# Reading a nanobody interface with a phage head morphogenesis protein

The target is a phage head morphogenesis domain-containing protein, and the binder is a nanobody (VHH).

Target sequence: MAKKEIDSASIHANRMAKLNSASSSYGCRTLFMHLSALRPDTRTSHAARHGKLFTADQVREWYARDGNSEGCRCSLVEVLVDEQGVPLAPMLVERARQTFEKMKAKGLGDWTREL

Starting design: QVQLQESGGGLVQAGGSLRLSCAASRSISAFYSMNWYRQPPGMQRELVATIFLSGRTDYADSVKGRFTISRDRARNTVYLQMNSLKPEDTGVYYCNAERGYYGDTPDIHYWGQGTQVTVSS

Backbone model:
């Protein structure tokens, strides 16, 4: 339990640093793809975000509420998008969604049944 | 807010061909995927073919090698070329668009009204 809490706090600090670094990038429009661990103990609300895109502010707001940063092992991947918000490399999102469906099909967790 | 209109259905003899079209009221480049579903008489609707934004395609096993999904992004239109048609291909064919990139909105599917395909023996 103590190790999980320490690892979670370190993971969250890295998440926040990534958001701040990306917001200083020149000319690029960046969204953040949520990657959930998709483990049997993954919370349904966290699994539901897998392969979805968010602004930096949306990520900050979500992790600030409902204890979402506590025990979370999820990561963020920067995704470049065009002016309309469409990914320049859509295979990144497609591969994440394929992994979600593969893990859901295993049926090993509440999130696989609730989603 | 997004409208999909299918066309090209009809009555055709077994072994024949049809090409379905789905015109979208907005750019199809904004969608994660465009899909064709069909509903045979008295049965549940089933996925037939998908084209993803990347251009990758997937097919139901029952139509592989006979059906081809394609798109014309300039015309915001998706096609389903159906060859070697069988009576079991009979049903209402629906165009579907999945918006689902973004997590700040619910997953949204847009549906057309459907076009009838009838394959006579």
């Amino acid at each position: 339990m103590a190790k999980k809490e320490i690892d979670s706090a370190s993971i969250h600090a890295n998440r926040m640093a990534k958001l701040n670094s990306a917001s200083s990038s020149y000319g690029c429009r960046t969204l953040f793809m949520h990657l959930s661990a998709l483990r049997p103990d993954t919370r349904t609300s966290h699994a539901a975000r897998h392969g979805k895109l968010f602004t930096a502010d949306q990520v900050r707001e979500w992790y600030a509420r409902d204890g979402n940063s506590e025990g979370c092992r999820c990561s963020l991947v920067e995704v470049l998008v065009d002016e309309q918000g469409v990914p320049l490399a859509p295979m990144l999102v497609e591969r994440a969604r394929q992994t979600f469906e593969k893990m859901k099909a295993k049926g090993l967790g509440d999130w696989t049944r609730e989603l | 807010q997004v409208q999909l209109q299918e066309s090209g259905g009809g009555l055709v003899q077994a072994g024949g061909s049809l090409r379905l079209s789905c015109a979208a009221s907005r750019s199809i480049s904004a969608f994660y995927s465009m899909n064709w579903y069909r509903q045979p008489p008295g049965m549940q609707r089933e996925l037939v073919a998908t084209i993803f934004l990347s251009g990758r395609t997937d097919y139901a096993d029952s139509v592989k090698g006979r059906f081809t999904i394609s798109r014309d992004r300039a015309r915001n239109t998706v096609y389903l070329q159906m060859n070697s048609l069988k009576p079991e291909d009979t049903g209402v064919y629906y165009c579907n668009a999945e918006r689902g990139y973004y997590g700040d909105t619910p997953d949204i599917h847009y549906w057309g009204q459907g076009t009838q395909v009838t394959v006579s023996s």

All structures and outcomes here are predictions, and none has been measured in the laboratory. Residues are numbered sequentially along each chain, not by an antibody scheme.

The starting design sits across two neighbouring surfaces. One is a target helix bearing Pro90, Met91, Glu94 and Arg97. Phe52, Ser54 and Arg56 of the binder's CDR2 loop gather around Glu94, while Tyr32 of CDR1 lies against both Glu94 and Arg97. The other is a target strand, where Leu53 forms backbone hydrogen bonds with Tyr101 and Gly103 of CDR3. Further along that loop, binder Asp104 meets target Gln58, and binder Asp107 pairs with target Lys52.

Each mutant is made from, and compared with, the working design, meaning the best one so far.

## 1. G100S

With G100S in CDR3, predicted affinity rises. Gly100 bonds to target Arg97 through its backbone, and serine keeps that hydrogen bond while adding one from its hydroxyl. The addition seems to outweigh the loss of the salt bridge between binder Glu98 and Arg97. G100S is carried forward.

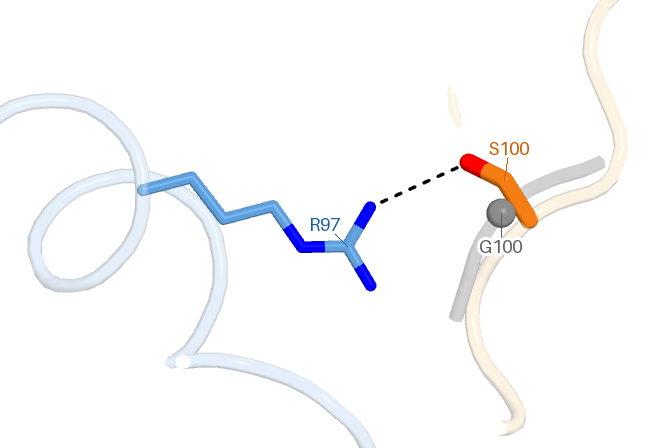
G100S beside target Arg97, with the old side chain in gray, the new one in orange and the target in blue. Dashes in these pictures mark polar contacts in a single prediction; the text goes by what most predictions agree on, which may be fewer bonds.

## 2. G103A

G103A in CDR3 ranks worse. Alanine touches target Phe54, but the backbone hydrogen bond from Gly103 to target Leu53 disappears. Glycine permits close approaches and unusual backbone angles, so even a methyl group may disturb the pairing with the strand.

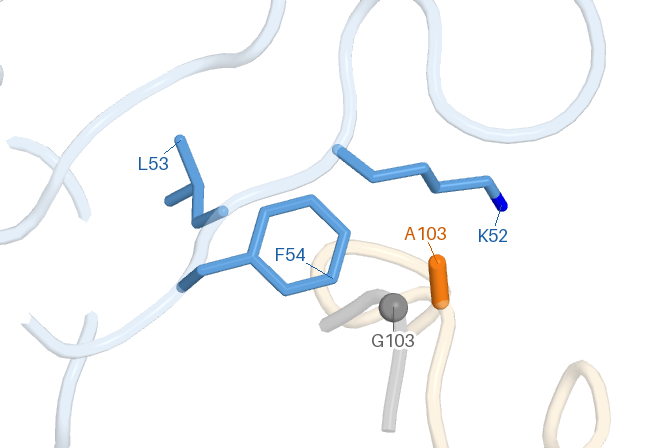
G103A with target Lys52, Leu53 and Phe54.

## 3. R56E

Computed binding goes down with R56E, a charge reversal in CDR2. Arg56 forms a salt bridge with target Glu94 and rests against Gln98. Glutamate finds other target partners, pairing with Arg95 and touching Met91, but it also sits close to the negative Glu94. Trading attraction for repulsion there probably costs more than the new contacts return.

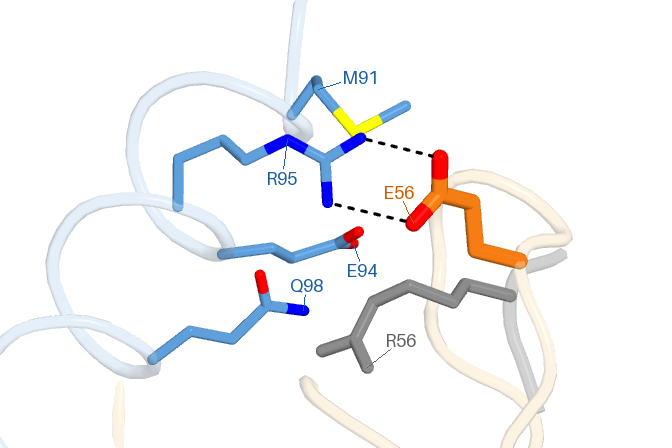
R56E with target Met91, Glu94, Arg95 and Gln98.

## 4. F52Y

F52Y in CDR2 leaves predicted affinity about the same. Either ring lies against target Glu94, and the added hydroxyl picks up no new partner. The working design keeps Phe52.

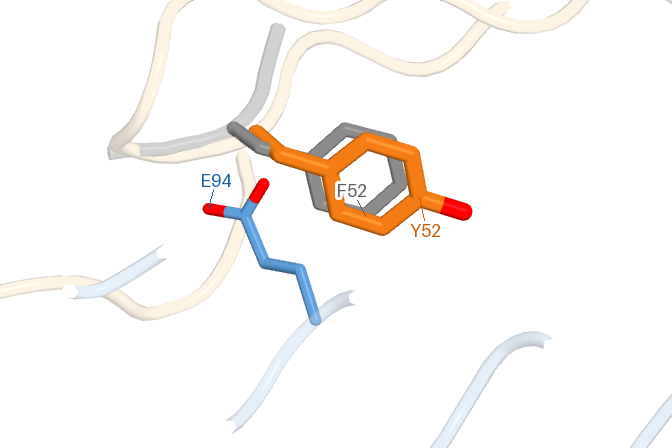
F52Y next to target Glu94.

## 5. R56I

Predicted affinity falls sharply with R56I. Isoleucine is short, branched and uncharged, so it cannot reproduce arginine's salt bridge to target Glu94. The mutant has no reliable placement on the target, which leaves its contacts unknown. Together with R56E, however, it suggests that a long, positive side chain matters here.

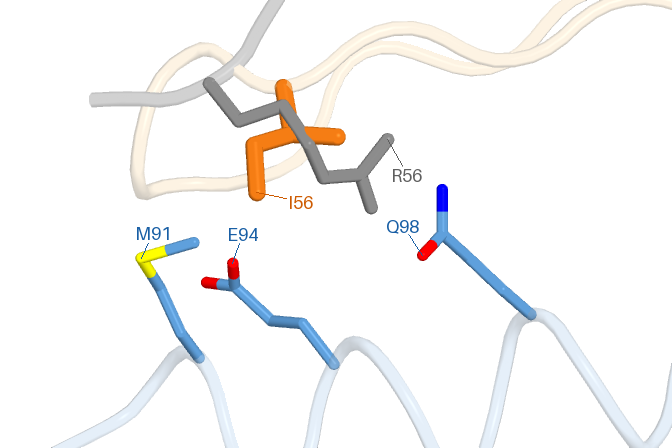
R56I with target Met91, Glu94 and Gln98.

## 6. Y32K/Y102F

The Y32K/Y102F mutant is expected to be a far weaker binder, and its position on the target is uncertain. In the working design, Tyr32 contacts target Glu94 and Arg97. Tyr102 nestles against target Leu31, Leu53 and Gly85, hydrogen bonding to the Gly85 backbone. Lysine could bring a positive charge near Arg97, and phenylalanine lacks the hydroxyl for that bond. Either substitution, or both, may be responsible.

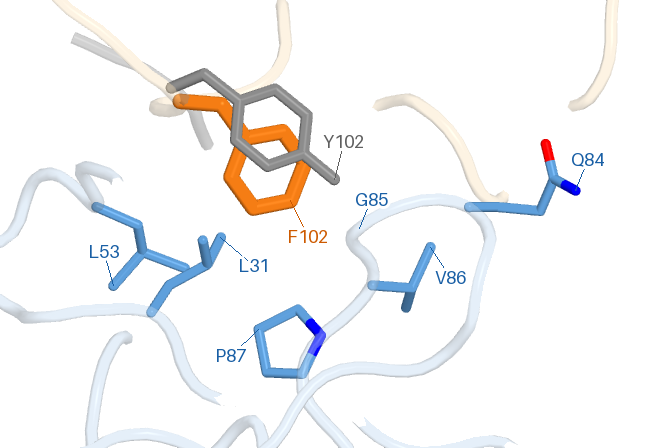
Y102F with target Leu31, Leu53 and Gln84 through Pro87.

## 7. Y32G

Y32G in CDR1 lowers predicted affinity. The ring that lay against target Glu94 and Arg97 is gone, and glycine makes no lasting contact. Although binder Ser54 gains contact with target Pro90, binder Ser100 loses its side-chain bond to Arg97, and binder Arg56 leaves target Gln98. The tyrosine may therefore help position neighbouring interactions as well as cover the helix.

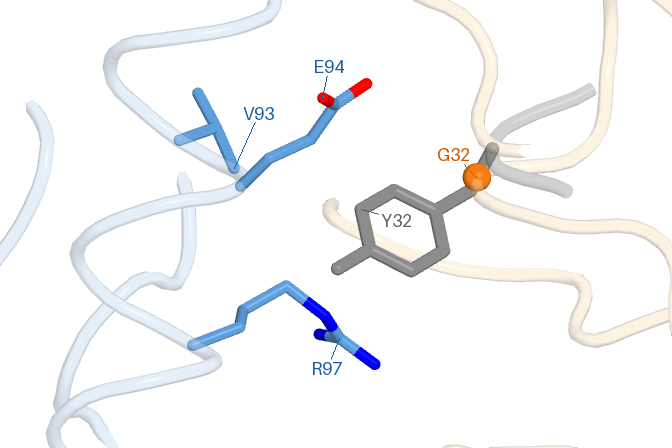
Y32G with target Val93, Glu94 and Arg97.

## 8. L53F

L53F in CDR2 ranks far worse. The binder's Leu53 rests on target Pro90, whereas the phenylalanine mutant yields no trustworthy complex. A larger, rigid ring may not fit at the start of the helix, though no modelled contact confirms this.

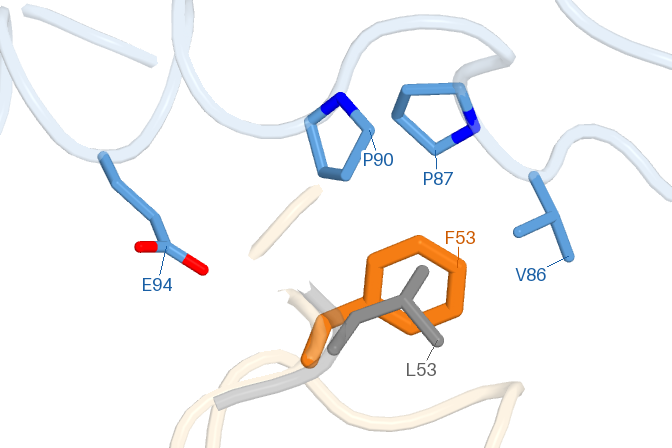
Binder substitution L53F with target Val86, Pro87, Pro90 and Glu94.

## 9. F52W/S54V

Computed binding goes down steeply for F52W/S54V, and no dependable binding mode emerges. In the working design, Phe52 leans on target Glu94, while Ser54 touches target Met91 and bonds to Glu94 through both backbone and hydroxyl. Valine removes that hydroxyl and tryptophan adds bulk nearby, but their effects cannot be separated.

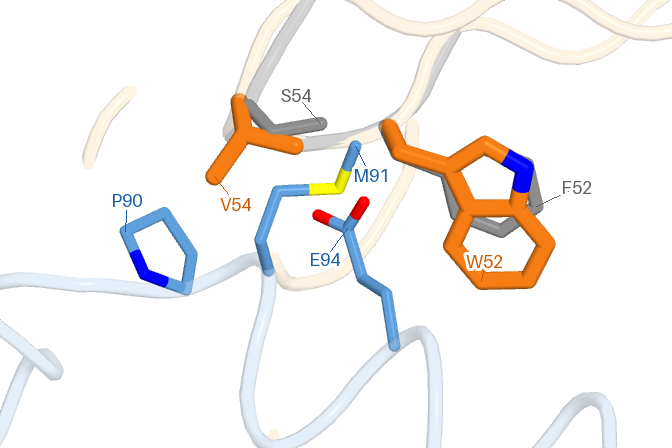
F52W/S54V laid onto the earlier design's pose, with target Pro90, Met91 and Glu94.

## 10. S54L

With S54L alone, predicted affinity decreases greatly. Leucine might seem a good match for the nonpolar target residues Pro90 and Met91, yet the mutant cannot be placed with confidence. The likely lesson is that this position needs a small side chain able to donate a hydrogen bond to target Glu94.

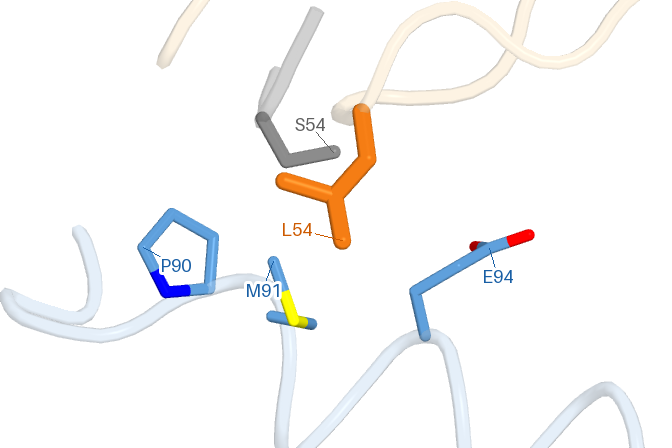
S54L with target Pro90, Met91 and Glu94.

## 11. D104Y

D104Y in CDR3 is expected to make a much weaker binder. Asp104 hydrogen bonds to target Gln58, and the tyrosine mutant has no convincing pose. An aromatic ring is presumably a poor stand-in for a compact carboxylate at this spot.

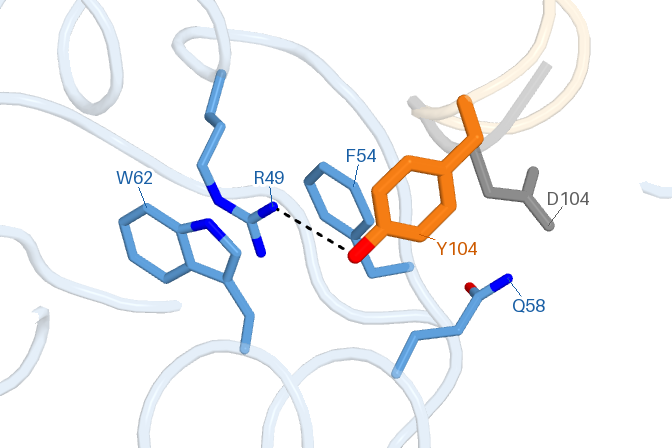
D104Y with target Arg49, Phe54, Gln58 and Trp62.

## 12. D104S/D107S

D104S/D107S causes a large fall in predicted affinity. It removes the CDR3 carboxylates that bond to target Gln58 and pair with target Lys52, respectively. Serine is polar but shorter and neutral, so it cannot form a salt bridge. The mutant's pose is unresolved, and the loss cannot be assigned to one substitution.

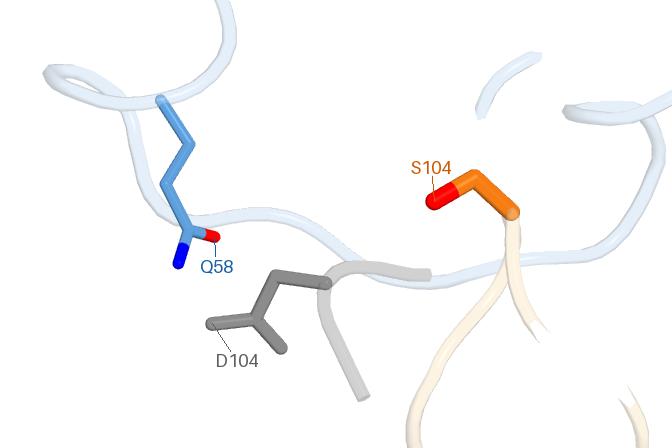
D104S laid onto the earlier design's pose, beside target Gln58.

## 13. S29Y

Computed binding goes up with S29Y in CDR1. Ser29 only grazes Val86 in a target loop, while tyrosine reaches far enough to lie against it. Covering this nonpolar side chain plausibly accounts for the gain, although other contacts shift too.

Binder Tyr32 trades its contact with target Glu94 for Val93 and a hydrogen bond to the Gly51 backbone, and binder Leu53 picks up target Pro87. Binder Arg56 leaves target Gln98, and binder Ser100 loses its backbone bond to target Arg97. The working design becomes S29Y/G100S.

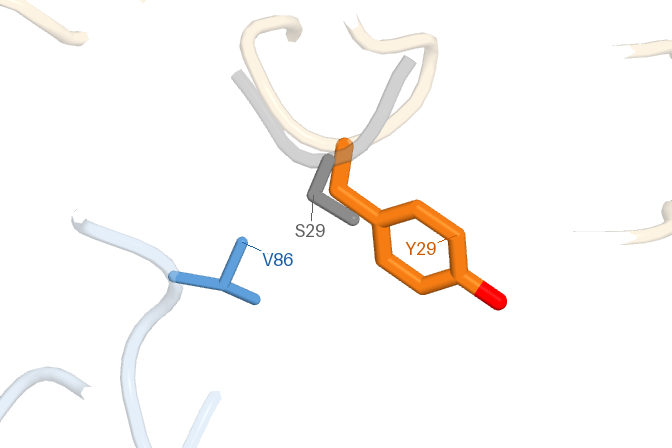
S29Y beside target Val86, with the old binder laid onto the new pose.

## 14. D104E

D104E ranks far worse, despite preserving the charge. Asp104 now only brushes target Gln58, and the glutamate mutant has no reliable pose, so the contacts do not explain a loss this large. Aspartate's shorter side chain may help maintain the shape of CDR3.

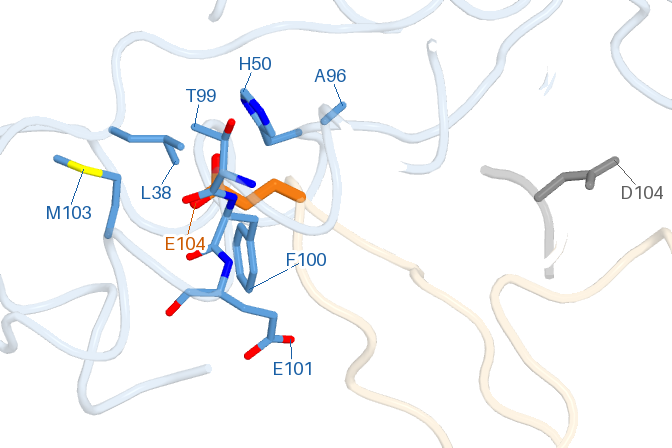
D104E laid onto the earlier design's pose, with target residues including Leu38, His50 and Phe100.

## 15. Y32W/E98Y

Predicted affinity drops steeply with Y32W/E98Y. Tryptophan covers target Val93, Glu94 and Arg97 but lacks tyrosine's hydrogen bond to the target Gly51 backbone. In the working design, Glu98 of CDR3 again pairs with target Arg97, close to the negative target Glu101, whereas Tyr98 holds no steady contact.

Binder Ser54 also loses its backbone bond to Glu94, and binder Tyr101 leaves Val93. These losses apparently outweigh any relief of repulsion, including that between binder Arg99 and target Arg97. Neither substitution can be singled out.

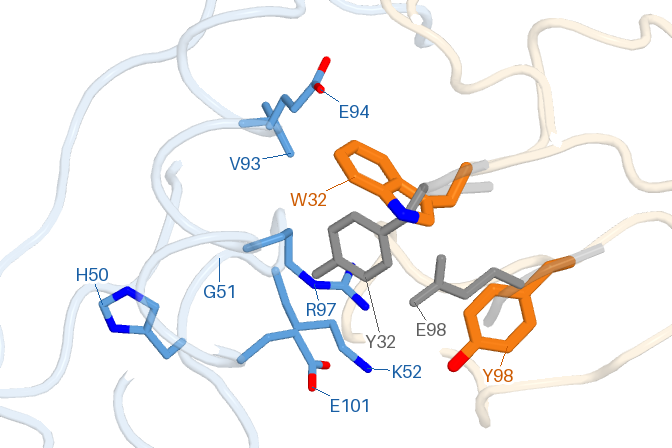
Y32W/E98Y with target residues including Gly51, Val93, Glu94, Arg97 and Glu101.

## 16. D104N

For D104N, computed binding goes down sharply. Asparagine is about the size of aspartate but neutral, and this mutant also lacks a credible pose. The faint contact of Asp104 with target Gln58 offers little explanation. Read alongside D104E and D104Y, the result suggests that both charge and length matter.

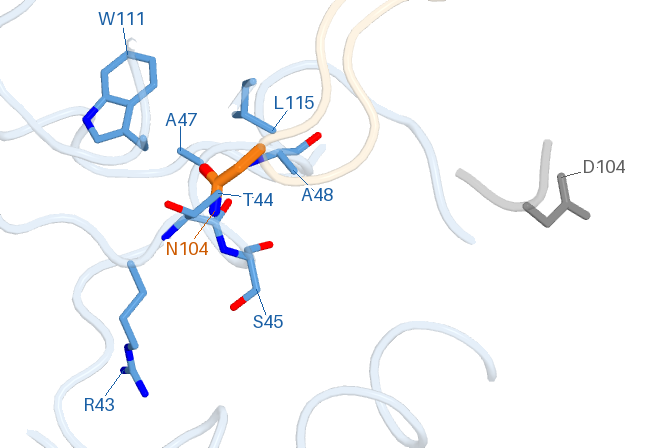
D104N laid onto the earlier design's pose, with target residues including Arg43, Thr44 and Trp111.

## 17. F52D/S54V

F52D/S54V is expected to be a far weaker binder, with no well-defined complex. Aspartate replaces the ring beside target Glu94 with a like charge, and valine removes the hydroxyl that bonds to it. Every mutant lacking Ser54 has fared badly, but the contribution of F52D remains unknown.

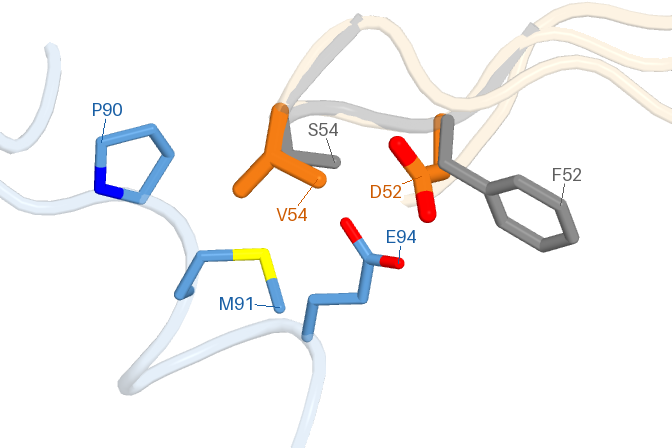
F52D/S54V laid onto the earlier design's pose, with target Pro90, Met91 and Glu94.

## 18. L53N/E98F

Predicted affinity increases with L53N/E98F. Binder Leu53 touches target Pro87, Pro90 and Val93. Asparagine keeps only Pro90 of these, but its backbone now hydrogen bonds to target Glu94. Phe98 makes no stable target contact, giving up both Glu98's salt bridge to Arg97 and its unfavourable proximity to Glu101.

Meanwhile, binder Ser100 bonds to Arg97 through both backbone and hydroxyl, and binder Tyr32 returns to Glu94 from target Gly51 and Val93. A salt bridge between binder Arg73 and target Asp82 is lost. Better hydrogen bonding to the helix may explain the gain, but neither substitution is tested alone. Both are kept.

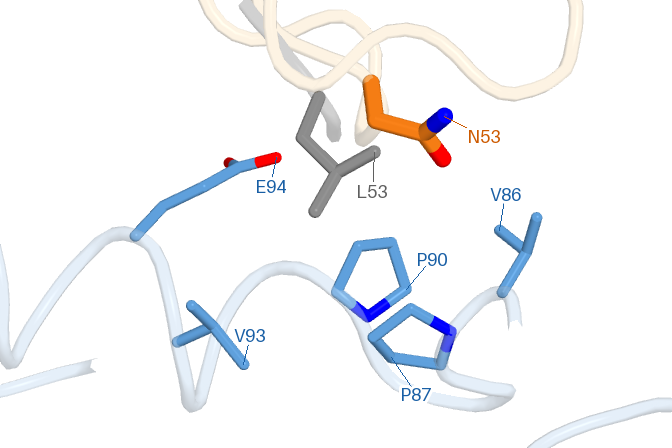
Binder substitution L53N with target Val86, Pro87, Pro90, Val93 and Glu94.

## The resulting design

The best design overall is S29Y/L53N/E98F/G100S. It ranks far better than the start, and its interface is predicted with confidence.

Final sequence: QVQLQESGGGLVQAGGSLRLSCAASRSIYAFYSMNWYRQPPGMQRELVATIFNSGRTDYADSVKGRFTISRDRARNTVYLQMNSLKPEDTGVYYCNAFRSYYGDTPDIHYWGQGTQVTVSS

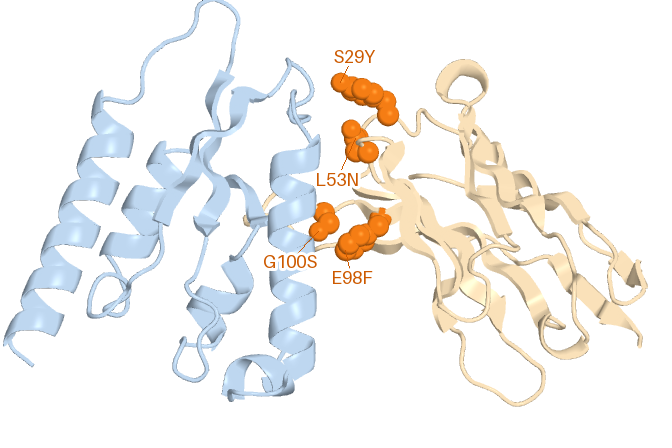
The whole final complex, with the target in pale blue, the binder in pale orange and the side chains that differ from the start as orange spheres.

## What this target wants from a binder

At the helix, the predictions favor surrounding target Glu94 with complementary binder residues: a small hydrogen-bond donor at Ser54, a long positive side chain at Arg56, and phenylalanine or tyrosine at position 52. Target Arg97 is well served by the ring of binder Tyr32 and the hydroxyl of Ser100. Asn53 and Phe98 are supported only as a pair. At the nearby target loop, binder Tyr29 is favored over serine, covering Gln84 and Val86 and bonding to Asp82 in the final model.

At the strand, the predictions favor keeping binder Gly103 for backbone pairing and a short, negative Asp104. Binder Tyr101, Tyr102 and Asp107 supply packing and charge pairing, although none is changed on its own.

The binder changes to avoid are hydrophobic side chains at 54, glutamate or isoleucine at 56, phenylalanine at 53, loss of the ring at 32, added bulk at 103, and even conservative replacements of Asp104.